# Mutating a nanobody against a DUF1353 domain-containing protein

The target was a DUF1353 domain-containing protein from a marine sediment metagenome.

Target sequence: MSSFTSPLIVKVLGKHKFELFRSFTFHVDSRYSKELIRVPKGFITDFASVPKAFWSIIPPYGKYTKAAVLHDYLYKYHGFVSGNQTISYTRKEADQLFLKAMEVLGVGRIKRWIMYQAVRRFGAKAWNK

Starting nanobody, numbered sequentially along the chain: QVQLVESGGGLVQAGGSLRLSCAASGITFSKYAMAWYRQDPGKQRALVARIASEGVTTYDDSVKGRFTISRDNAKNTVHLQMNSLKPEDTAVYYCNAFNPATLDNYWGQGTQVTVSS

In silico complex, binder last:
Amino acid sequence: MSSFTSPLIVKVLGKHKFELFRSFTFHVDSRYSKELIRVPKGFITDFASVPKAFWSIIPPYGKYTKAAVLHDYLYKYHGFVSGNQTISYTRKEADQLFLKAMEVLGVGRIKRWIMYQAVRRFGAKAWNK
Amino acid sequence: QVQLVESGGGLVQAGGSLRLSCAASGITFSKYAMAWYRQDPGKQRALVARIASEGVTTYDDSVKGRFTISRDNAKNTVHLQMNSLKPEDTAVYYCNAFNPATLDNYWGQGTQVTVSS
């Protein structure tokens, strides 16, 4: 069972630029262990990993904003920290996590599929930045 | 039922080699990132090497140049070739399978690697 643990609380730094005031975590549960994907306090997001042409489909705020923030985090660091170690992810894996996170947040199937395809096709520039 | 079965661990002298193998069943193997983790007593599991479903590899800095991860999607196996072994490599090694599209995450039971002086 997968879930987000806490609300998104941000400090507004400018137009479409936000700093996380508190961390949030995406839980990954398994039969053998829990895995936590944590986006830390202080992370600055501008949603650059989601192409602007698609922001009318997924606005910068709303029920799927945490999924977009998670995606930005993975795009910036190419992974996440678990304990004292960084777990490296590929761009495809980050995009798959984005799709799953949108599903957990209740984003409709068509909308999340369109967003997933958008980042698969147009995300490489943001990934390599 | 998902199973990850590790083999190839054991006792080896420093400077020697071991090849760890992990056989997966009950999953669509080509959809999973595969990895080897190690665990020291009282610590969390730490990534040693990871191979994505598309073949991209990642290594912990302490093993780069000595360890090689590989996968055989036809046989549903992942391998860790461990060369130039050091006593510091002594640990229990775990096979891991993770599907980022579904968040399914599975672990093997572990295999002991012991490197003596």

All structures and binding outcomes described here were predicted by computation, and none was measured in an experiment.

## Trial 1: A33K + F98I

In the nanobody, Ala33 of CDR1 grazed the target's Glu93, and Phe98 of CDR3 rested against the target's Tyr89. Replacing both was predicted to be deleterious, so the starting sequence remained the working design.

The variant had no reliable binding pose. Lysine might have crowded a space suited to alanine, or isoleucine might have been a poor substitute for the aromatic ring, but the two effects could not be separated.

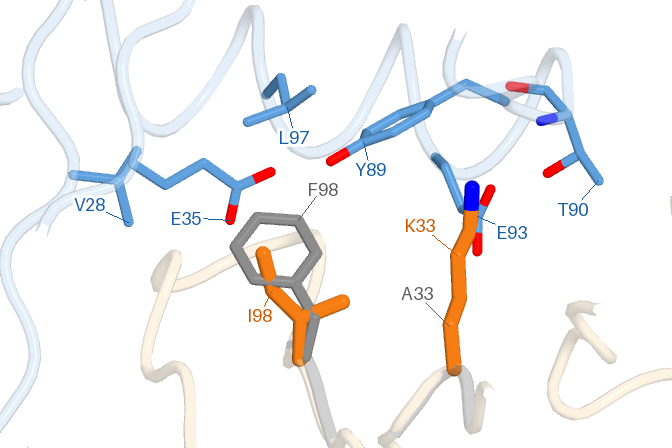
A33K + F98I laid onto the earlier design's pose near the target's Tyr89 and Glu93, with old side chains in gray, new ones in orange and target residues in blue. These views use one predicted model apiece and draw its polar contacts as dashes; the text counts only contacts that most of the models share.

## Trial 2: R50I

Arg50 in CDR2 engaged three target residues, through a hydrogen bond to the Ser88 backbone, packing against Tyr89 and a salt bridge with Glu93. Isoleucine here was predicted to weaken binding and was not kept.

The complex could no longer be modelled with confidence. A short, nonpolar side chain can form neither the hydrogen bond nor the salt bridge, which probably explained the loss.

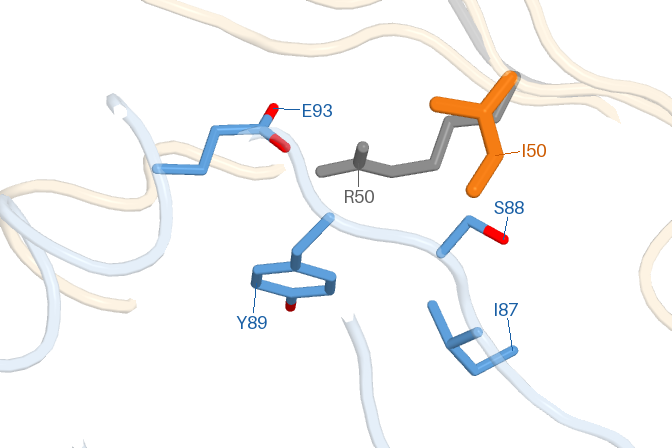
R50I superimposed on the earlier design's pose, beside the target's Ser88, Tyr89 and Glu93.

## Trial 3: N105P

Asn105 in CDR3 formed a hydrogen bond with the target's Glu35. The change to proline was predicted to be beneficial, and this variant became the working design.

The nanobody shifted on the target. Pro105 lay against the target's Ser30, while the nanobody's Thr58 gained a hydrogen bond to the backbone of the target's Ser88. Proline restricts backbone motion and may have favored this new seating, making up for the lost bond to Glu35.

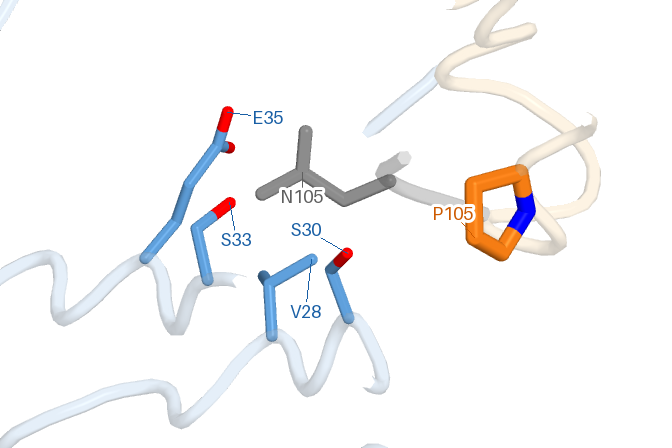
N105P with the target's Val28, Ser30, Ser33 and Glu35.

## Trial 4: E54S + T102A

Glu54 in CDR2 hydrogen-bonded to the target's Thr90 and leaned on both that residue and Lys92. The nanobody's Thr102, in CDR3, only brushed the target's Lys100. Shortening both side chains was predicted to be highly damaging, and the pair was dropped.

No dependable pose emerged. E54S was the likelier cause, since serine lacks glutamate's reach and its charge near Lys92, although neither mutation was tested alone.

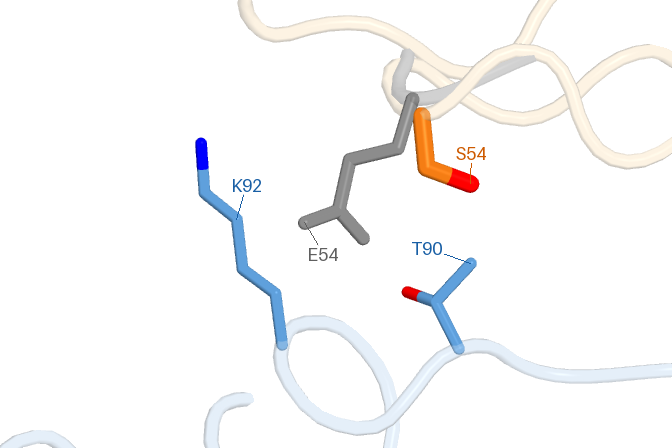
E54S placed on the earlier design's pose, next to the target's Thr90 and Lys92.

## Trial 5: P100K + A101T

These CDR3 neighbors sat against a target helix, Pro100 on its Glu93 and Ala101 on its Gln96. The double mutation was predicted to destabilize the complex severely and was discarded.

The variant's placement was uncertain. Although lysine could in principle pair with Glu93, both replacements were bulkier than the originals, and removing proline may also have loosened the loop.

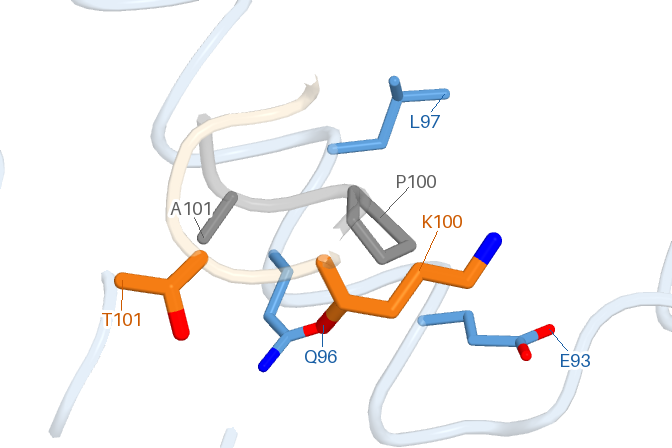
P100K + A101T near the target's Glu93, Gln96 and Leu97.

## Trial 6: T58N

Thr58 in CDR2 contacted a target strand, touching Ile87 and hydrogen-bonding to the Ser88 backbone. Asparagine was predicted to be strongly deleterious, leaving the working design unchanged.

There was no trustworthy pose to inspect. Asparagine can also form hydrogen bonds but lacks threonine's methyl group and branched shape, which may have mattered in this particular design.

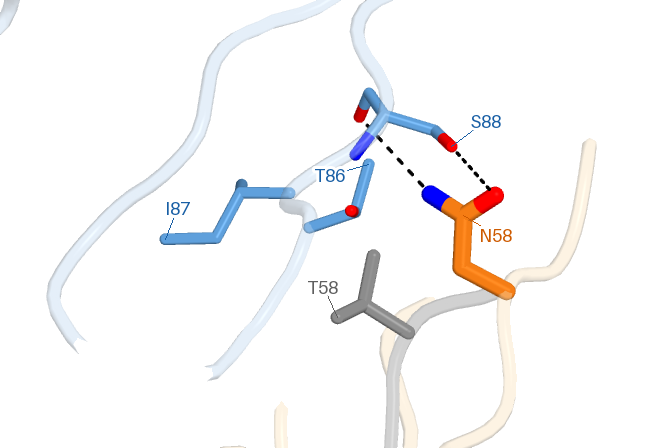
T58N alongside the target's Thr86, Ile87 and Ser88.

## Trial 7: S53D + N99L

Ser53 in CDR2 had no persistent contact with the target, and Asn99 in CDR3 lay just within reach of the target's Gln96. Together, the mutations were predicted to strengthen binding, and both entered the working design.

The new Asp53 formed a salt bridge with the target's Lys92, whereas Leu99 remained marginal to Gln96. The added charge pair was the more evident explanation, though this trial could not apportion the gain.

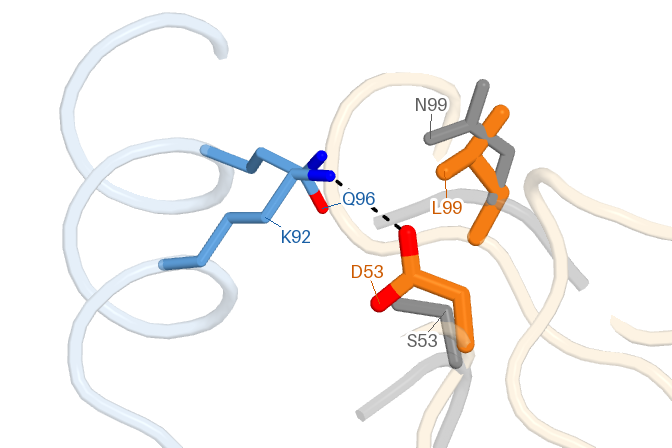
S53D + N99L with the target's Lys92 and Gln96.

## Trial 8: F98L

In the working design, Phe98 of CDR3 lay against the target's Val28. A change to leucine was predicted to weaken binding greatly, so phenylalanine stayed.

The variant could not be placed reliably. Because leucine is also hydrophobic, the result suggested that the ring's size or flat shape mattered, either for touching the target or for supporting CDR3. The outcome of A33K + F98I was consistent with this.

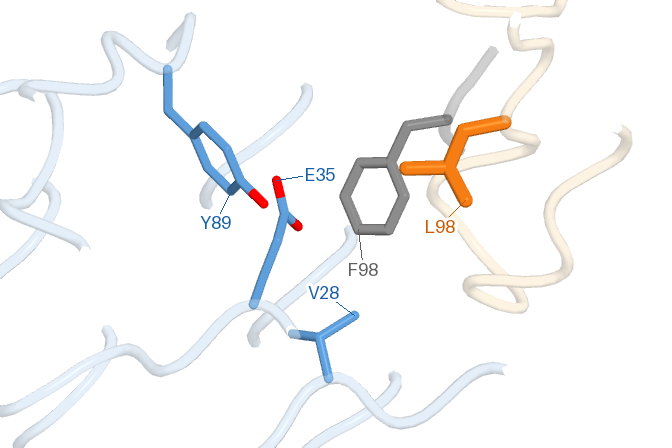
F98L near the target's Val28, Glu35 and Tyr89.

## Trial 9: D53S + L103E

The nanobody's Asp53 paired with the target's Lys92, while Leu103 in CDR3 nestled among the target's Phe26, Val28, Leu97 and Lys100. This combination was predicted to be very damaging and was set aside.

No convincing pose remained. Earlier designs had docked with Ser53, so suspicion fell mainly on Glu103, which would bring a charge into a largely hydrophobic patch. Removing the salt bridge could have added to the cost.

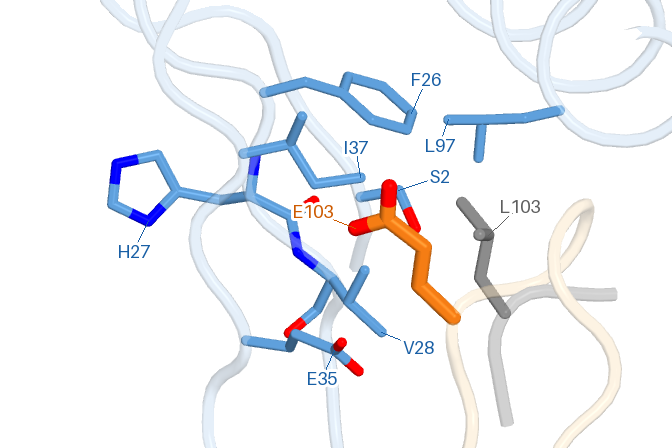
L103E overlaid on the earlier design's pose, among target residues including Phe26, Val28 and Leu97.

## Trial 10: D53L

Here the nanobody's Asp53, partner of the target's Lys92, was changed alone. Leucine was predicted to destabilize the complex, and aspartate was retained.

Leu53 made no lasting contact with the target. The nanobody's Glu54 also lost its packing on Lys92, although its Thr58 gained contact with the target's Ile87. With Leu99 still present, this comparison supported the inference that the acidic side chain at position 53 was useful in its own right.

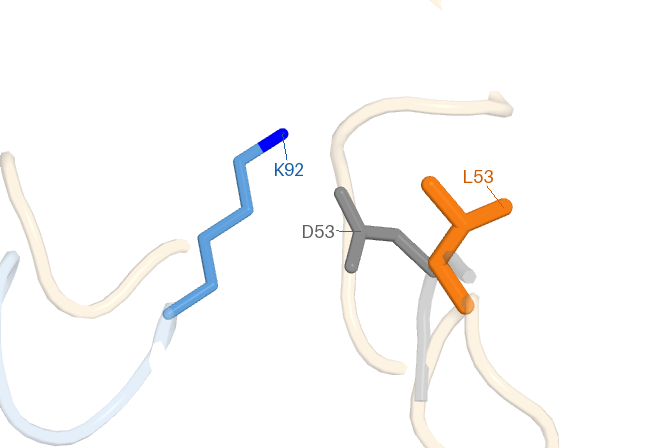
D53L beside the target's Lys92.

## Trial 11: V56P + F98L + P105R

The nanobody's Val56 (CDR2), Phe98 and Pro105 (both CDR3) rested on the target's Thr90, Val28 and Ser30, respectively. Changing all three was predicted to be severely deleterious, and none was carried forward.

The resulting pose was too uncertain to interpret. F98L alone had already carried a large predicted cost in the same working design, so little could be concluded about V56P or P105R.

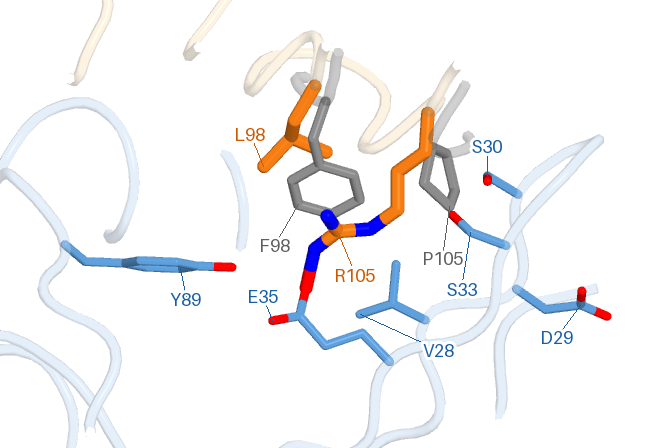
F98L + P105R with target residues including Val28, Ser30, Glu35 and Tyr89.

## Trial 12: T58N

This CDR2 mutation was repeated in a working design that now contained Asp53 and Leu99, where Thr58 simply lay against the target's Ser88. This time it was predicted to be advantageous and was adopted.

Asn58 kept that contact and added a hydrogen bond to the Ser88 backbone. In trial 6, threonine had already supplied such a bond, so asparagine perhaps had more to offer now. The contacts did not fully explain the reversal, but the effect appeared to depend on the surrounding sequence.

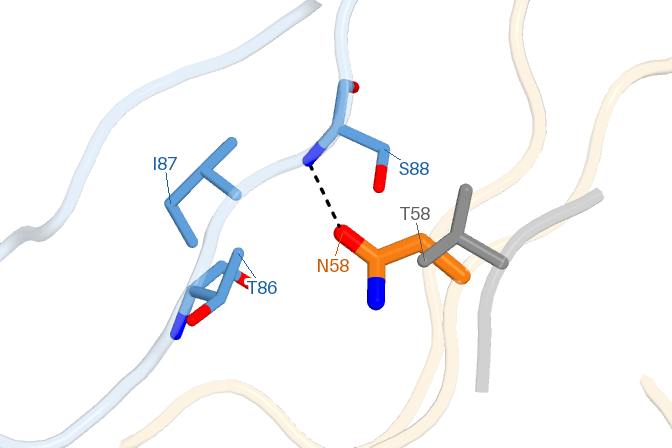
T58N next to the target's Thr86, Ile87 and Ser88.

## Trial 13: P100W

Pro100 in CDR3 fitted against Glu93 and Leu97 of the target helix. Tryptophan was predicted to destabilize the complex substantially and was rejected.

Modelling gave no clear pose. The large indole ring may not have fitted against the helix, or the loop may have needed proline's rigidity. Either reading also suited the earlier result with P100K + A101T.

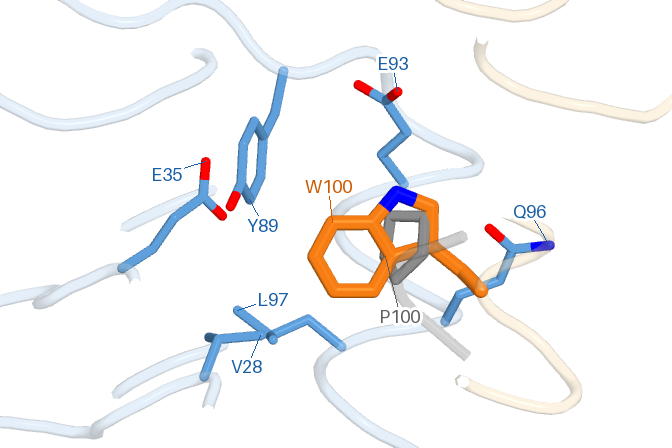
P100W among target residues including Tyr89, Glu93, Gln96 and Leu97.

## Trial 14: K31T + N58S + P105N

The nanobody's Lys31, in CDR1, had no consistent target partner. Its Asn58 packed against the target's Ser88 and bonded to that residue's backbone, and its Pro105 skimmed the target's Asp29 and Ser30. The three mutations were jointly predicted to stabilize the complex, giving a new working design.

Thr31 also made no regular contact, Ser58 only grazed Ser88, and the restored Asn105 settled on Ser30 instead of its original partner, Glu35. The nanobody's framework Gln44 gained a hydrogen bond to the backbone of the target's Lys34, while its Leu103 lost touch with the target's Val28. These mixed changes did not clearly explain the gain, and no single mutation could be credited.

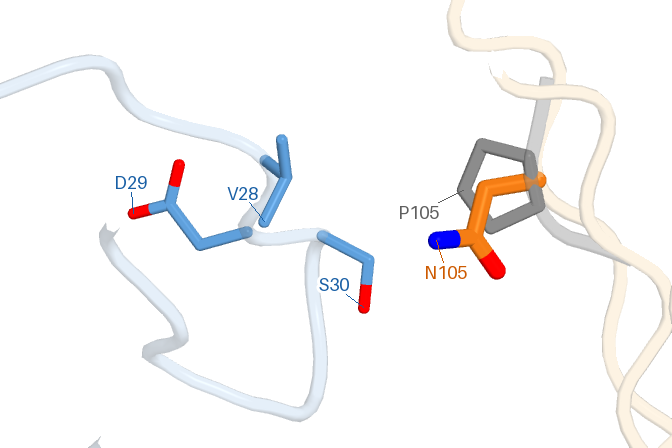
P105N near the target's Val28, Asp29 and Ser30.

## Trial 15: R50I

Arg50 in CDR2 still held its hydrogen bond to the target's Ser88 backbone, its packing on Tyr89 and its salt bridge with Glu93. In this background, isoleucine was predicted to weaken binding sharply, and arginine was kept.

Once again there was no credible pose. Losses in two different backgrounds suggested that arginine's combination of length, charge and hydrogen bonding was central to the interface.

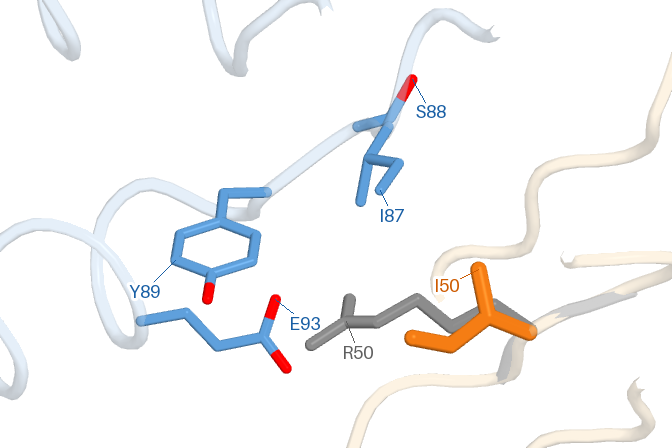
R50I mapped onto the earlier design's pose, with the target's Ile87, Ser88, Tyr89 and Glu93.

## Trial 16: P100R + L103I

Within CDR3, Pro100 contacted the target's Glu93, and Leu103 contacted the target's Phe26 and Lys100. The pair of mutations was predicted to be extremely damaging, and the working design stood.

The binding mode was unresolved. Arginine, like lysine and tryptophan, replaced a compact ring with a much larger side chain. Isoleucine preserved hydrophobicity but branched closer to the backbone than leucine. Either change could have disturbed the fit.

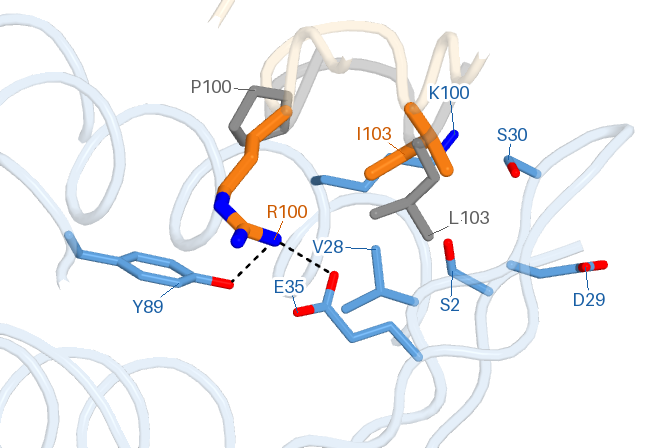
P100R + L103I with target residues including Val28, Glu35, Tyr89 and Lys100.

## The final design

The best design came from trial 14 and differed from the start by K31T + S53D + T58S + N99L. It was predicted to bind far more strongly than the starting nanobody, with a confidently modelled interface.

Final sequence: QVQLVESGGGLVQAGGSLRLSCAASGITFSTYAMAWYRQDPGKQRALVARIADEGVTSYDDSVKGRFTISRDNAKNTVHLQMNSLKPEDTAVYYCNAFLPATLDNYWGQGTQVTVSS

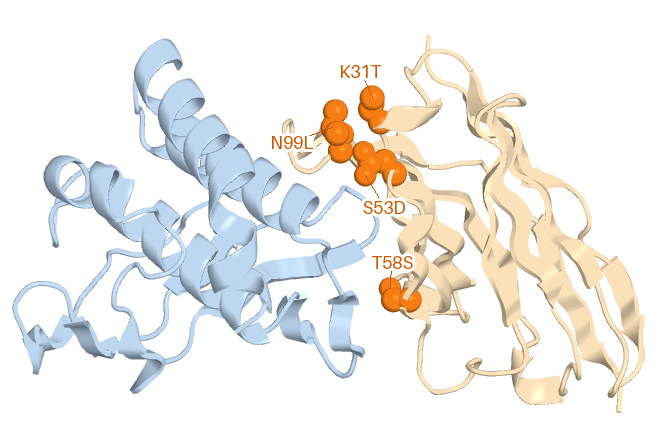
The whole final complex, with the target in pale blue, the nanobody in pale orange and side chains that differ from the start as orange spheres.

## What the predictions favor against this target

In CDR2, the predictions favor charges that complement the target: Arg50 for its Glu93 and Ser88 backbone, and Asp53 for its Lys92, even though Asp53 also lies near the like-charged Glu93. The nanobody's Glu54 and Val56 complete this patch at the target's Thr90. Hydrophobic replacements at positions 50 and 53 are best avoided.

In CDR3, they favor compact Pro100 and Ala101 against the target helix, an aromatic Phe98, and Leu103 against the target's Phe26 and Lys100. Bulky residues at nanobody position 100 and aliphatic ones at 98 were disfavored. Changes to Glu54, Val56, Ala101 and Leu103 were tested only in combinations, so their requirements are less certain.

The framework contacts, never mutated, also look worth preserving: Tyr37 with the target's Glu35, Gln44 with its Lys34, Leu47 and Asp60 with its Gln85, and Arg45 and Trp107 with its Tyr32. Nanobody positions 58 and 105 accommodated more than one side chain, and choices there are best judged afresh in each background.